# Exploring an antibody interface with a GHMP kinase domain

The target is a GHMP kinase N-terminal domain-containing protein from Bacillota: MYRVKVPATSANMGPGFDCMGVALDIYNTVAAEEIPEGLVIENHGRDAGLIGKDDSNLIYKAMKTVFEKVGYIPAGLKITSYNEIPVARGLGSSAASTAAGLILANAMTG

The starting antibody Fv, numbered sequentially along each chain: VH: EVQLVESGGGLVKPGGSLKLSCAASGFTFKKSIMSWVRQTPEKRLEWVAMIWFDGSLIYYPDSVKGRFTISRDNAKNTLYLQMSSLRSEDTAMYYCARHRFREGFDYWGQGTLVTVSS VL: DIQMTQSPASQSASLGESVTITCLASQTIRDRLAWYQQKPGKSPQLLIYAADKLADGVPSRFSGSGSGTKFSFKISSLQAEDFVSYYCQQSRLAPLTFGGGTKLEIK

Here is the predicted structure of the unmutated complex.
């Protein structure tokens, strides 16, 4: 079982700082583990019903990128998220999901 | 009872193409990771392709990359290997194999022979 | 790529004896090692998985040990049907690779 906590961010800090982001005190917590077969995605918390449970899931997509790079073959994968970051509110939910996936897959593959 | 049955092998000239099939039964095919493994006339075993249960991860060794394409049809419980630009060193018995968690292959088919010769 | 060096390539032995076959991995594969038996004209069959665990239905005279880079496979009290070929295989990272095989022959 690998677990990561990733913060919300805001990229728009005003004029002249379009590429800056600030971490907020709002988090998603994501756990991943290898399972004997299949893909299991469980989403809990804020906007859980809006987050995909299939191969379109951003955490899952990010993890596969790492697996492909290293040649890692998981038998199956379980991803569990506990979300505080609202989806589609400019608070970096997509970036948090991608970061979580990359971190978790790097930990699983060594 | 798990069964894997390969077909489509035969004699082909260098540079030719061939498509292998593997019919699967007795397990939930759409949840399984599948591979093709070949055995040369010298009895050396070589893994040649892997496809994840949803088709989203596919790996090849350099020896066949760009020439072989693994695919699956989960509605038909069938695994495929499309081989192109065949060479004499591709002559082998080709096995369909099912992955087991944290290990190699717990079930193998009987094999289908591919002979690449002028 | 992870290379698997299997030794010996062939081994002669008598009924009732014990034999040991080894595989060396070129880098750590943790416990991601399998052993297969192959009878003439047949496909390989899984005997040992995760380095030391017997597959279902495999007689207890077969055993495996090791982790990291060095692995051993042992057959105790050889039976007539055991004089066939054996292969190791790593499953940690693609490309998945096999040892060169060991042919066990009766004296």
């Amino acid at each position: 079982m690998y677990r990561v906590k990733v913060p919300a961010t805001s990229a728009n800090m005003g004029p002249g700082f379009d590429c800056m982001g600030v971490a907020l005190d709002i988090y998603n917590t994501v756990a991943a583990e290898e399972i004997p077969e299949g893909l299991v995605i469980e989403n809990h918390g804020r906007d859980a019903g809006l987050i995909g449970k299939d191969d379109s899931n951003l955490i899952y997509k990010a993890m596969k990128t790492v697996f492909e790079k290293v040649g890692y073959i998981p038998a199956g994968l379980k991803i569990t998220s506990y979300n505080e970051i609202p989806v589609a509110r400019g608070l970096g939910s997509s970036a948090a999901s991608t970061a979580a996936g990359l971190i978790l897959a790097n930990a699983m593959t060594g | 009872e798990v069964q894997l049955v390969e077909s489509g092998g035969g004699l082909v000239k260098p540079g030719g193409s061939l498509k292998l099939s593997c019919a699967a039964s007795g397990f939930t095919f759409k949840k399984s990771i599948m591979s093709w493994v070949r055995q040369t006339p010298e009895k050396r075993l070589e893994w040649v392709a892997m496809i994840w249960f949803d088709g989203s991860l596919i790996y090849y060794p350099d020896s066949v990359k760009g020439r072989f394409t693994i695919s699956r049809d989960n509605a038909k419980n069938t695994l495929y290997l499309q081989m192109s630009s065949l060479r004499s060193e591709d002559t082998a018995m080709y096995y369909c194999a099912r992955h087991r968690f944290r290990e190699g292959f717990d079930y193998w088919g009987q094999g289908t022979l591919v002979t690449v010769s002028s | 790529d992870i290379q698997m060096t299997q030794s010996p390539a062939s081994q002669s032995a008598s009924l009732g004896e014990s034999v040991t076959i080894t595989c060396l991995a070129s880098q750590t594969i943790r416990d991601r090692l399998a052993w297969y038996q192959q009878k003439p004209g047949k496909s390989p069959q899984l005997l040992i998985y995760a380095a030391d665990k017997l597959a279902d239905g495999v007689p207890s005279r077969f055993s495996g040990s090791g982790s990291g880079t060095k692995f051993s496979f042992k057959i105790s009290s050889l039976q007539a049907e055991d004089f066939v070929s054996y292969y190791c295989q790593q499953s940690r990272l693609a490309p998945l690779t096999f040892g060169g095989g060991t042919k066990l022959e009766i004296k």

All structures and binding outcomes here are computed predictions, and none is a measurement.

## 1. Heavy W52K

Q: What happens when lysine replaces this CDR-H2 tryptophan?

A: Predicted affinity is far lower, so the starting design stays as the parent sequence. Heavy W52 lies against target Y60, K64 and P74 and hydrogen-bonds to the P74 backbone. The mutant cannot be placed reliably, but lysine probably lacks the broad surface this site needs and brings positive charge near target K64.

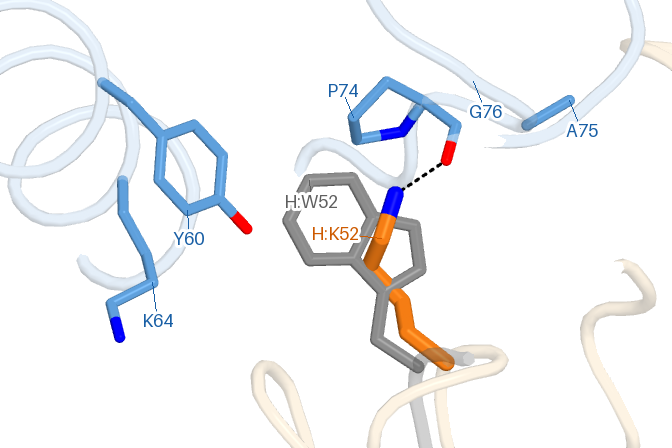
Heavy W52K beside target Y60, K64 and P74, with the old side chain gray, the new one orange and target residues blue. Here and below, any dashes link polar atoms that lie close in one sampled model; the discussion ignores those that don't recur across predictions.

## 2. Heavy I33A/H99Y

Q: How does a smaller CDR-H1 residue combine with a larger one in CDR-H3?

A: Predicted binding is essentially unchanged, and neither swap is kept. Heavy I33 covers target I73 and A75, whereas alanine only grazes A75. Tyrosine takes over both contacts from a position where histidine hardly reached I73. The changes may offset each other, despite new hydrogen bonds elsewhere.

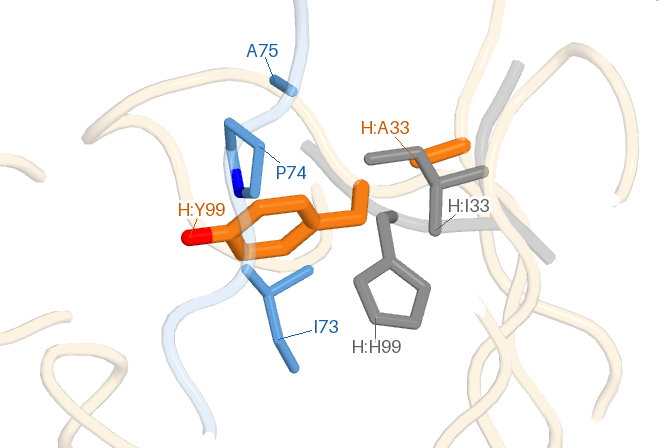
Heavy I33A/H99Y with target I73, P74 and A75.

## 3. Heavy F53K

Q: What does lysine do at this aromatic CDR-H2 position?

A: Computed binding goes down, and the swap is dropped. Phenylalanine rests on target G38 and L39, while lysine keeps only G38. Nearby, heavy D54 loses its hydrogen bond to target Y60, and heavy L57 leaves target K64. The ring likely supplies nonpolar cover and helps seat its loop.

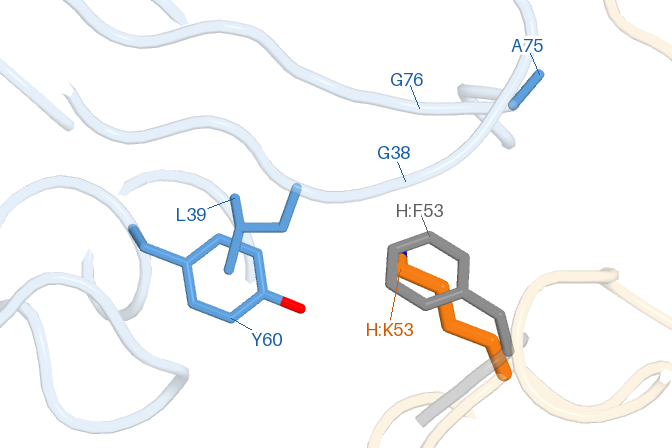
Heavy F53K near target G38, L39 and Y60.

## 4. Light R30M

Q: Does the charge at this CDR-L1 position matter?

A: Predicted affinity holds about level, and the parent sequence stands. The arginine only brushes target M108, T109 and G110, and methionine finds no lasting contact. Such a peripheral side chain seems to contribute little.

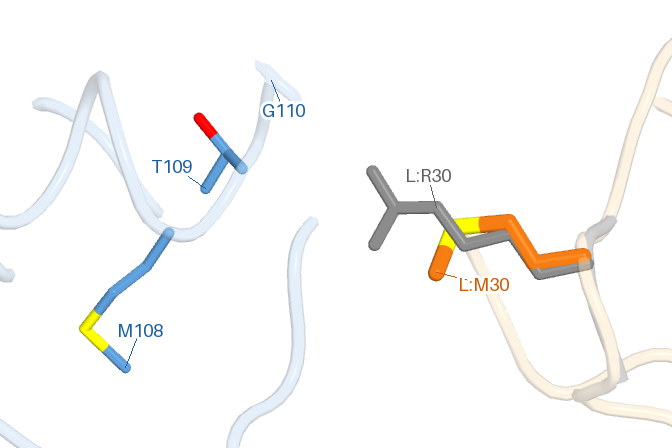
Light R30M beside target M108, T109 and G110.

## 5. Heavy K30S and light R30N

Q: What if two long, positive side chains become short and neutral?

A: Predicted binding is again unchanged, so neither swap is carried forward. Heavy position 30, in CDR-H1, has no stable target contact as lysine or serine. Light N30 gives up the arginine's faint touch on target M108 through G110, apparently at little cost.

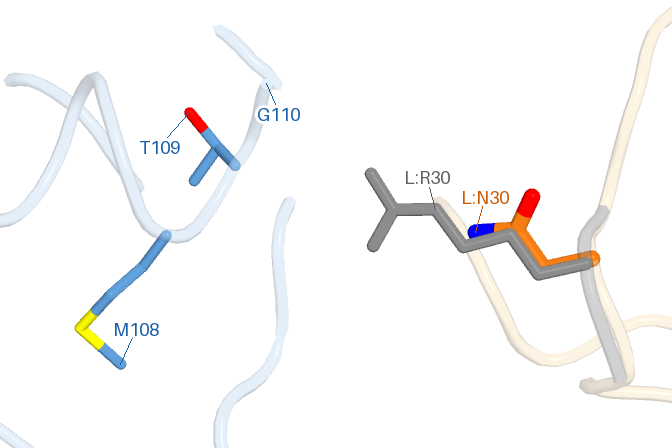
Light R30N with target M108, T109 and G110.

## 6. Heavy I33N

Q: How does a polar side chain fare here in CDR-H1?

A: Computed binding stays about the same, and the parent sequence keeps isoleucine. Asparagine gives up the packing against target I73 and A75 but hydrogen-bonds to the backbone of target P74. This looks like an even trade on a loop that offers both nonpolar surface and accessible backbone.

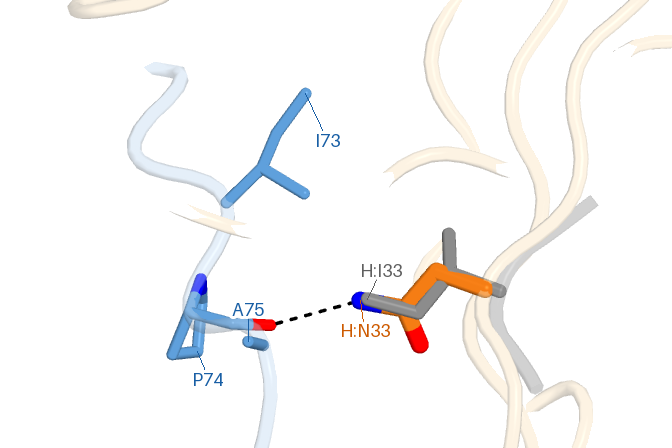
Heavy I33N next to target I73, P74 and A75.

## 7. Heavy H99Y/R102P

Q: What do tyrosine and proline do together in CDR-H3?

A: Predicted affinity is higher, and this mutant becomes the parent sequence. Heavy Y99 sits against target A75, where histidine had only a glancing contact with I73. Neither arginine nor proline at heavy 102 engages the target steadily.

Around them, heavy R100 forms a salt bridge with target E37, and heavy S32 hydrogen-bonds to the same glutamate. Heavy F101 trades packing on target P36 and A75 for a backbone hydrogen bond with P36. Proline restricts backbone motion and may favor this arrangement, though this mutant cannot separate the two swaps.

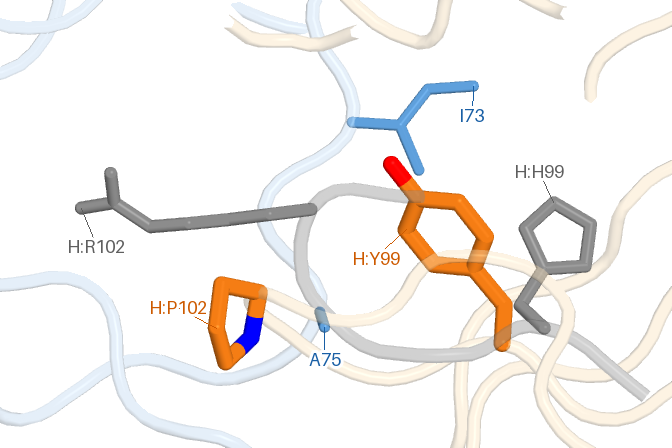
Heavy H99Y/R102P with target I73 and A75.

## 8. Heavy F53N/S56T

Q: How does CDR-H2 respond to asparagine and threonine?

A: The pair is predicted to impair binding and is set aside. Heavy N53 only skims target G38 and L39, which phenylalanine covered. Heavy T56 preserves serine's hydrogen bond to target K64 but not its packing. Heavy D54 also ends up near target D55, pairing two negative charges. Either swap could contribute.

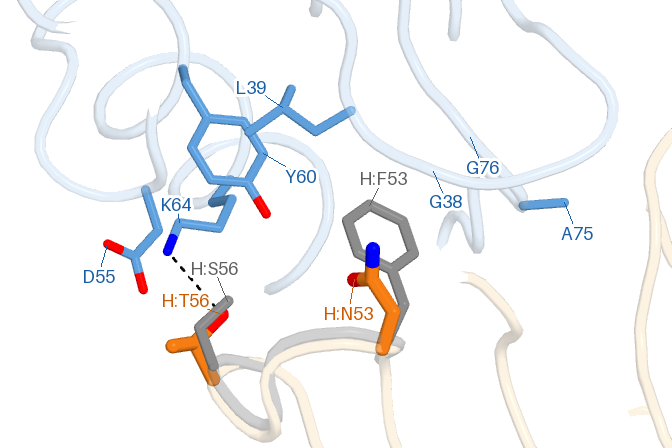
Heavy F53N/S56T near target G38, L39, D55 and K64.

## 9. Heavy I33A

Q: What does alanine do here now that heavy Y99 and P102 are present?

A: Computed binding goes up, giving a new parent sequence. Alanine barely reaches target A75, which isoleucine packed against, so the benefit seems indirect. Heavy W52 gains a hydrogen bond to the A75 backbone and contact with target L77, though it leaves F67. Heavy L57 now meets target P74. Removing bulk may let CDR-H2 settle more snugly.

This design differs from mutant 2 only by heavy R102P, suggesting that the proline matters even without a steady contact.

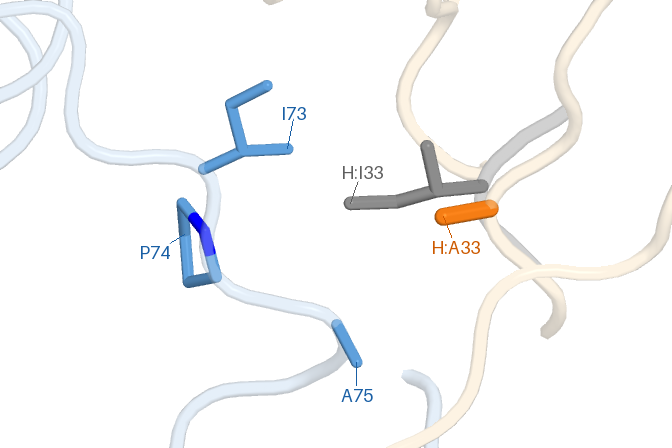
Heavy I33A beside target I73, P74 and A75.

## 10. Heavy S32A and light R30K

Q: What follows from removing a CDR-H1 hydroxyl and shortening a CDR-L1 side chain?

A: Predicted binding is roughly unchanged, and the parent sequence stays. Heavy A32 loses serine's hydrogen bond to target E37. Light K30 grazes only target Y2, while arginine also brushed A107, M108 and G110. The serine's bond may be expendable because heavy R100 still pairs with E37.

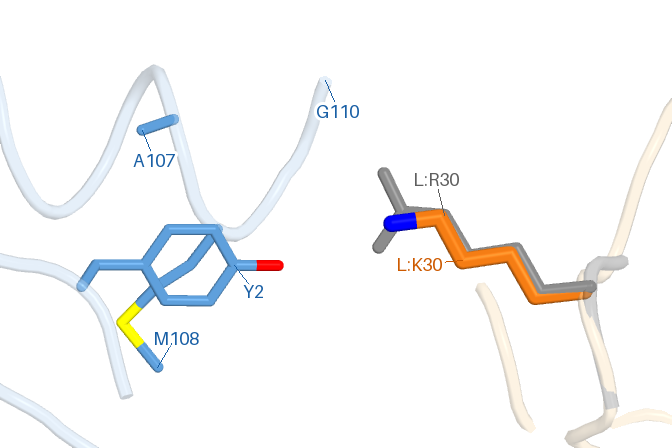
Light R30K with target Y2, A107, M108 and G110.

## 11. Heavy Y99I/R100Y

Q: What if these CDR-H3 neighbors become isoleucine and tyrosine?

A: Predicted binding is reduced, so both swaps are discarded. Heavy I99 keeps target A75 but loses I73, which tyrosine also reaches in the parent sequence. Light A94 and L96 lose I73 too. Heavy Y100 lies against target P36 and E37 but cannot reproduce arginine's salt bridge. Both the exposed I73 and the missing charge pair are plausible causes.

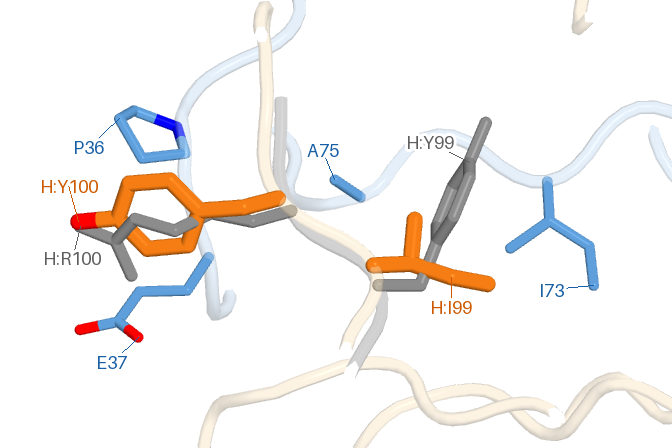
Heavy Y99I/R100Y with target P36, E37, I73 and A75.

## 12. Heavy F53T/F101V

Q: How do small, branched residues fare in place of two phenylalanines?

A: Computed binding goes down sharply, and the mutant is not kept. Heavy T53 leaves target G38 and L39 and only brushes A75. In CDR-H3, heavy V101 also turns to A75, giving up target E34, I35 and the backbone bond to P36. Heavy D54 again approaches target D55. The shorter side chains probably leave too much of this stretch uncovered.

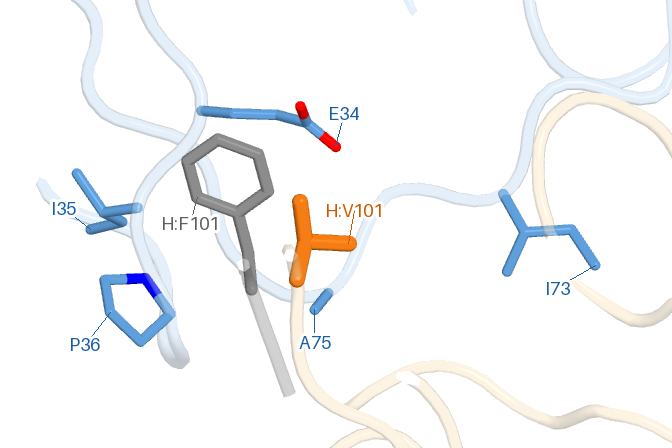
Heavy F101V near target E34, I35, P36 and A75.

## 13. Light R30K

Q: What does this conservative swap do alone?

A: Predicted affinity is about the same, and arginine stays. Its faint contacts with target Y2, A107, M108 and G110 shrink to Y2 alone. Together with mutant 10, this suggests that neither light R30K nor heavy S32A has much effect.

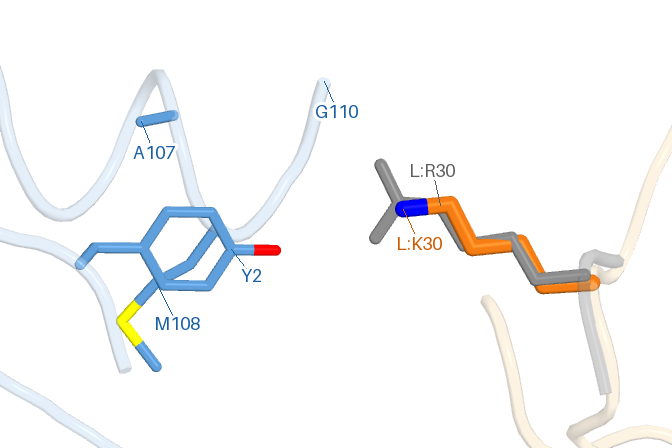
Light R30K beside target Y2, A107, M108 and G110.

## 14. Heavy F53H/F101V

Q: What happens when histidine at heavy 53 accompanies the valine?

A: Predicted affinity is lower than for the parent sequence, which is retained. Heavy H53 holds target G38 but not L39. Heavy V101 contacts target E34, P74 and A75, losing I35 and the P36 bond. The heavy R100 salt bridge disappears, and heavy D54 nears target D55. The decline is smaller than in mutant 12, perhaps because histidine's ring preserves some of phenylalanine's packing.

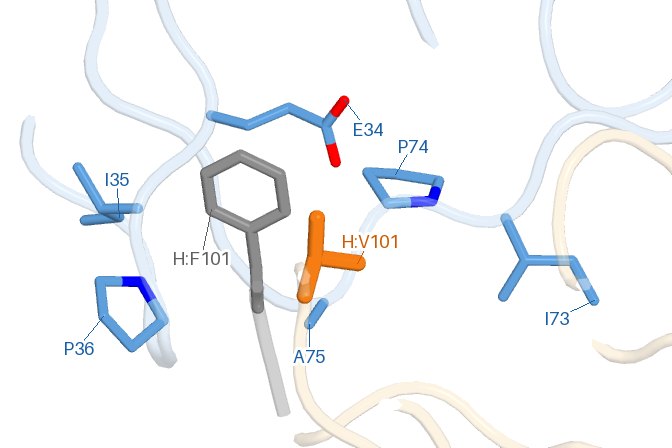
Heavy F101V with target E34, I35, P36, P74 and A75.

## 15. Heavy F53N/F101W

Q: How does asparagine in CDR-H2 combine with tryptophan in CDR-H3?

A: Predicted binding is about unchanged, and neither swap is adopted. Heavy N53 again barely reaches target G38 and L39, and heavy D54 sits near target D55. Heavy W101 keeps phenylalanine's contacts with target E34 and I35 and its backbone bond to P36, and adds packing on that proline. The larger ring may offset a loss at heavy 53, but it is not tested alone.

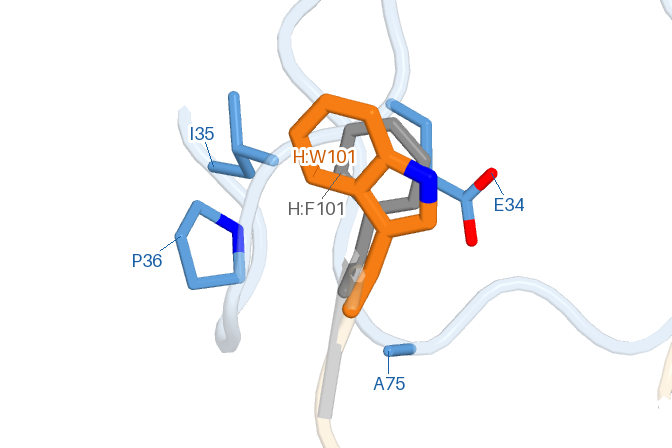
Heavy F101W beside target E34, I35 and P36.

## 16. Heavy M50W and light R92Y

Q: What do added aromatic rings in CDR-H2 and CDR-L3 do?

A: Computed binding stays roughly level, leaving the parent sequence in place. Heavy W50 keeps methionine's contact with target I73 and adds P74. Light Y92 retains the hydrogen bond to the target T109 backbone and also meets Y72. The contacts do not explain why this extra packing brings no predicted gain.

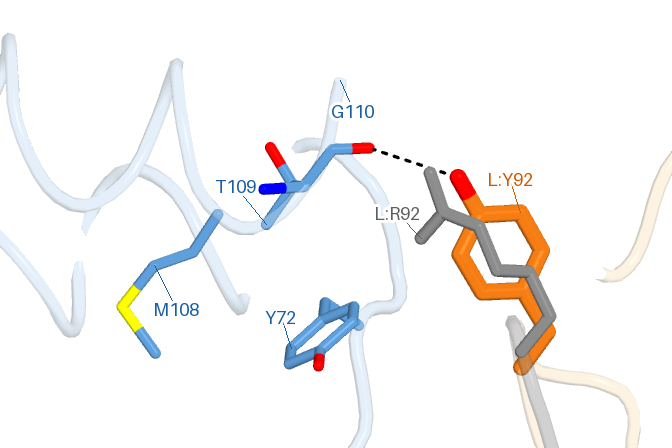
Light R92Y near target Y72 and T109.

## 17. Heavy Y59W and light R30M

Q: What comes of a larger CDR-H2 ring alongside methionine in CDR-L1?

A: Predicted binding is essentially unchanged, and the swaps are not kept. Like tyrosine, heavy W59 covers target G71, Y72 and I73 and hydrogen-bonds to the Y72 backbone. It also reaches target P74, but heavy L57 loses that contact, so the packing may simply change hands. Light M30 sheds arginine's faint contacts, as before.

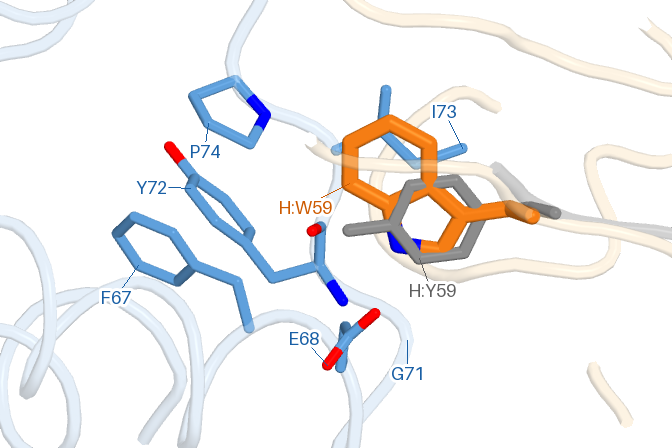
Heavy Y59W with target G71, Y72, I73 and P74.

## The resulting design

The best design is mutant 9, carrying heavy I33A/H99Y/R102P. Its predicted affinity is far higher than the starting design's, with moderate confidence in the modelled interface.

Its sequence is: VH: EVQLVESGGGLVKPGGSLKLSCAASGFTFKKSAMSWVRQTPEKRLEWVAMIWFDGSLIYYPDSVKGRFTISRDNAKNTLYLQMSSLRSEDTAMYYCARYRFPEGFDYWGQGTLVTVSS VL: DIQMTQSPASQSASLGESVTITCLASQTIRDRLAWYQQKPGKSPQLLIYAADKLADGVPSRFSGSGSGTKFSFKISSLQAEDFVSYYCQQSRLAPLTFGGGTKLEIK

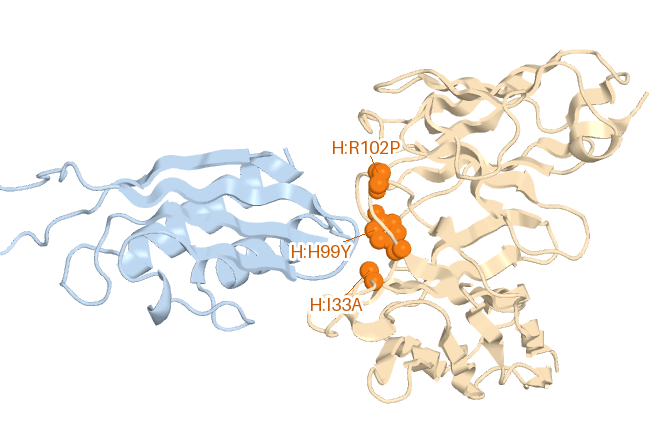
The whole final complex, with the target pale blue, the binder pale orange and side chains that differ from the start as orange spheres.

## What this target wants from a binder

The predictions favor aromatic and nonpolar cover over the target's G71–A75 loop, backed by hydrogen bonds to its backbone. Heavy W52 is central, reaching from helical Y60 and K64 across P74 to L77. Heavy M50, Y59 and Y99, with light A94 and L96, surround target I73. Alanine at heavy 33 is favored once heavy Y99 and P102 are in place.

Along target E34–L39, the models favor phenylalanine at heavy 53, a large aromatic at heavy 101 and arginine at heavy 100 to pair with E37. Proline at heavy 102 appears to help through loop shape.

They argue against lysine at heavy 52 or 53, against shrinking heavy 53 and 101 together, and against replacing heavy Y99 and R100 with isoleucine and tyrosine. Bringing heavy D54 near target D55 warrants caution, though one mutant tolerates it. The swaps tried at heavy 30 and 32 and light 30 barely move predicted binding, and neither do the larger rings tried at heavy 50 and 59 and light 92.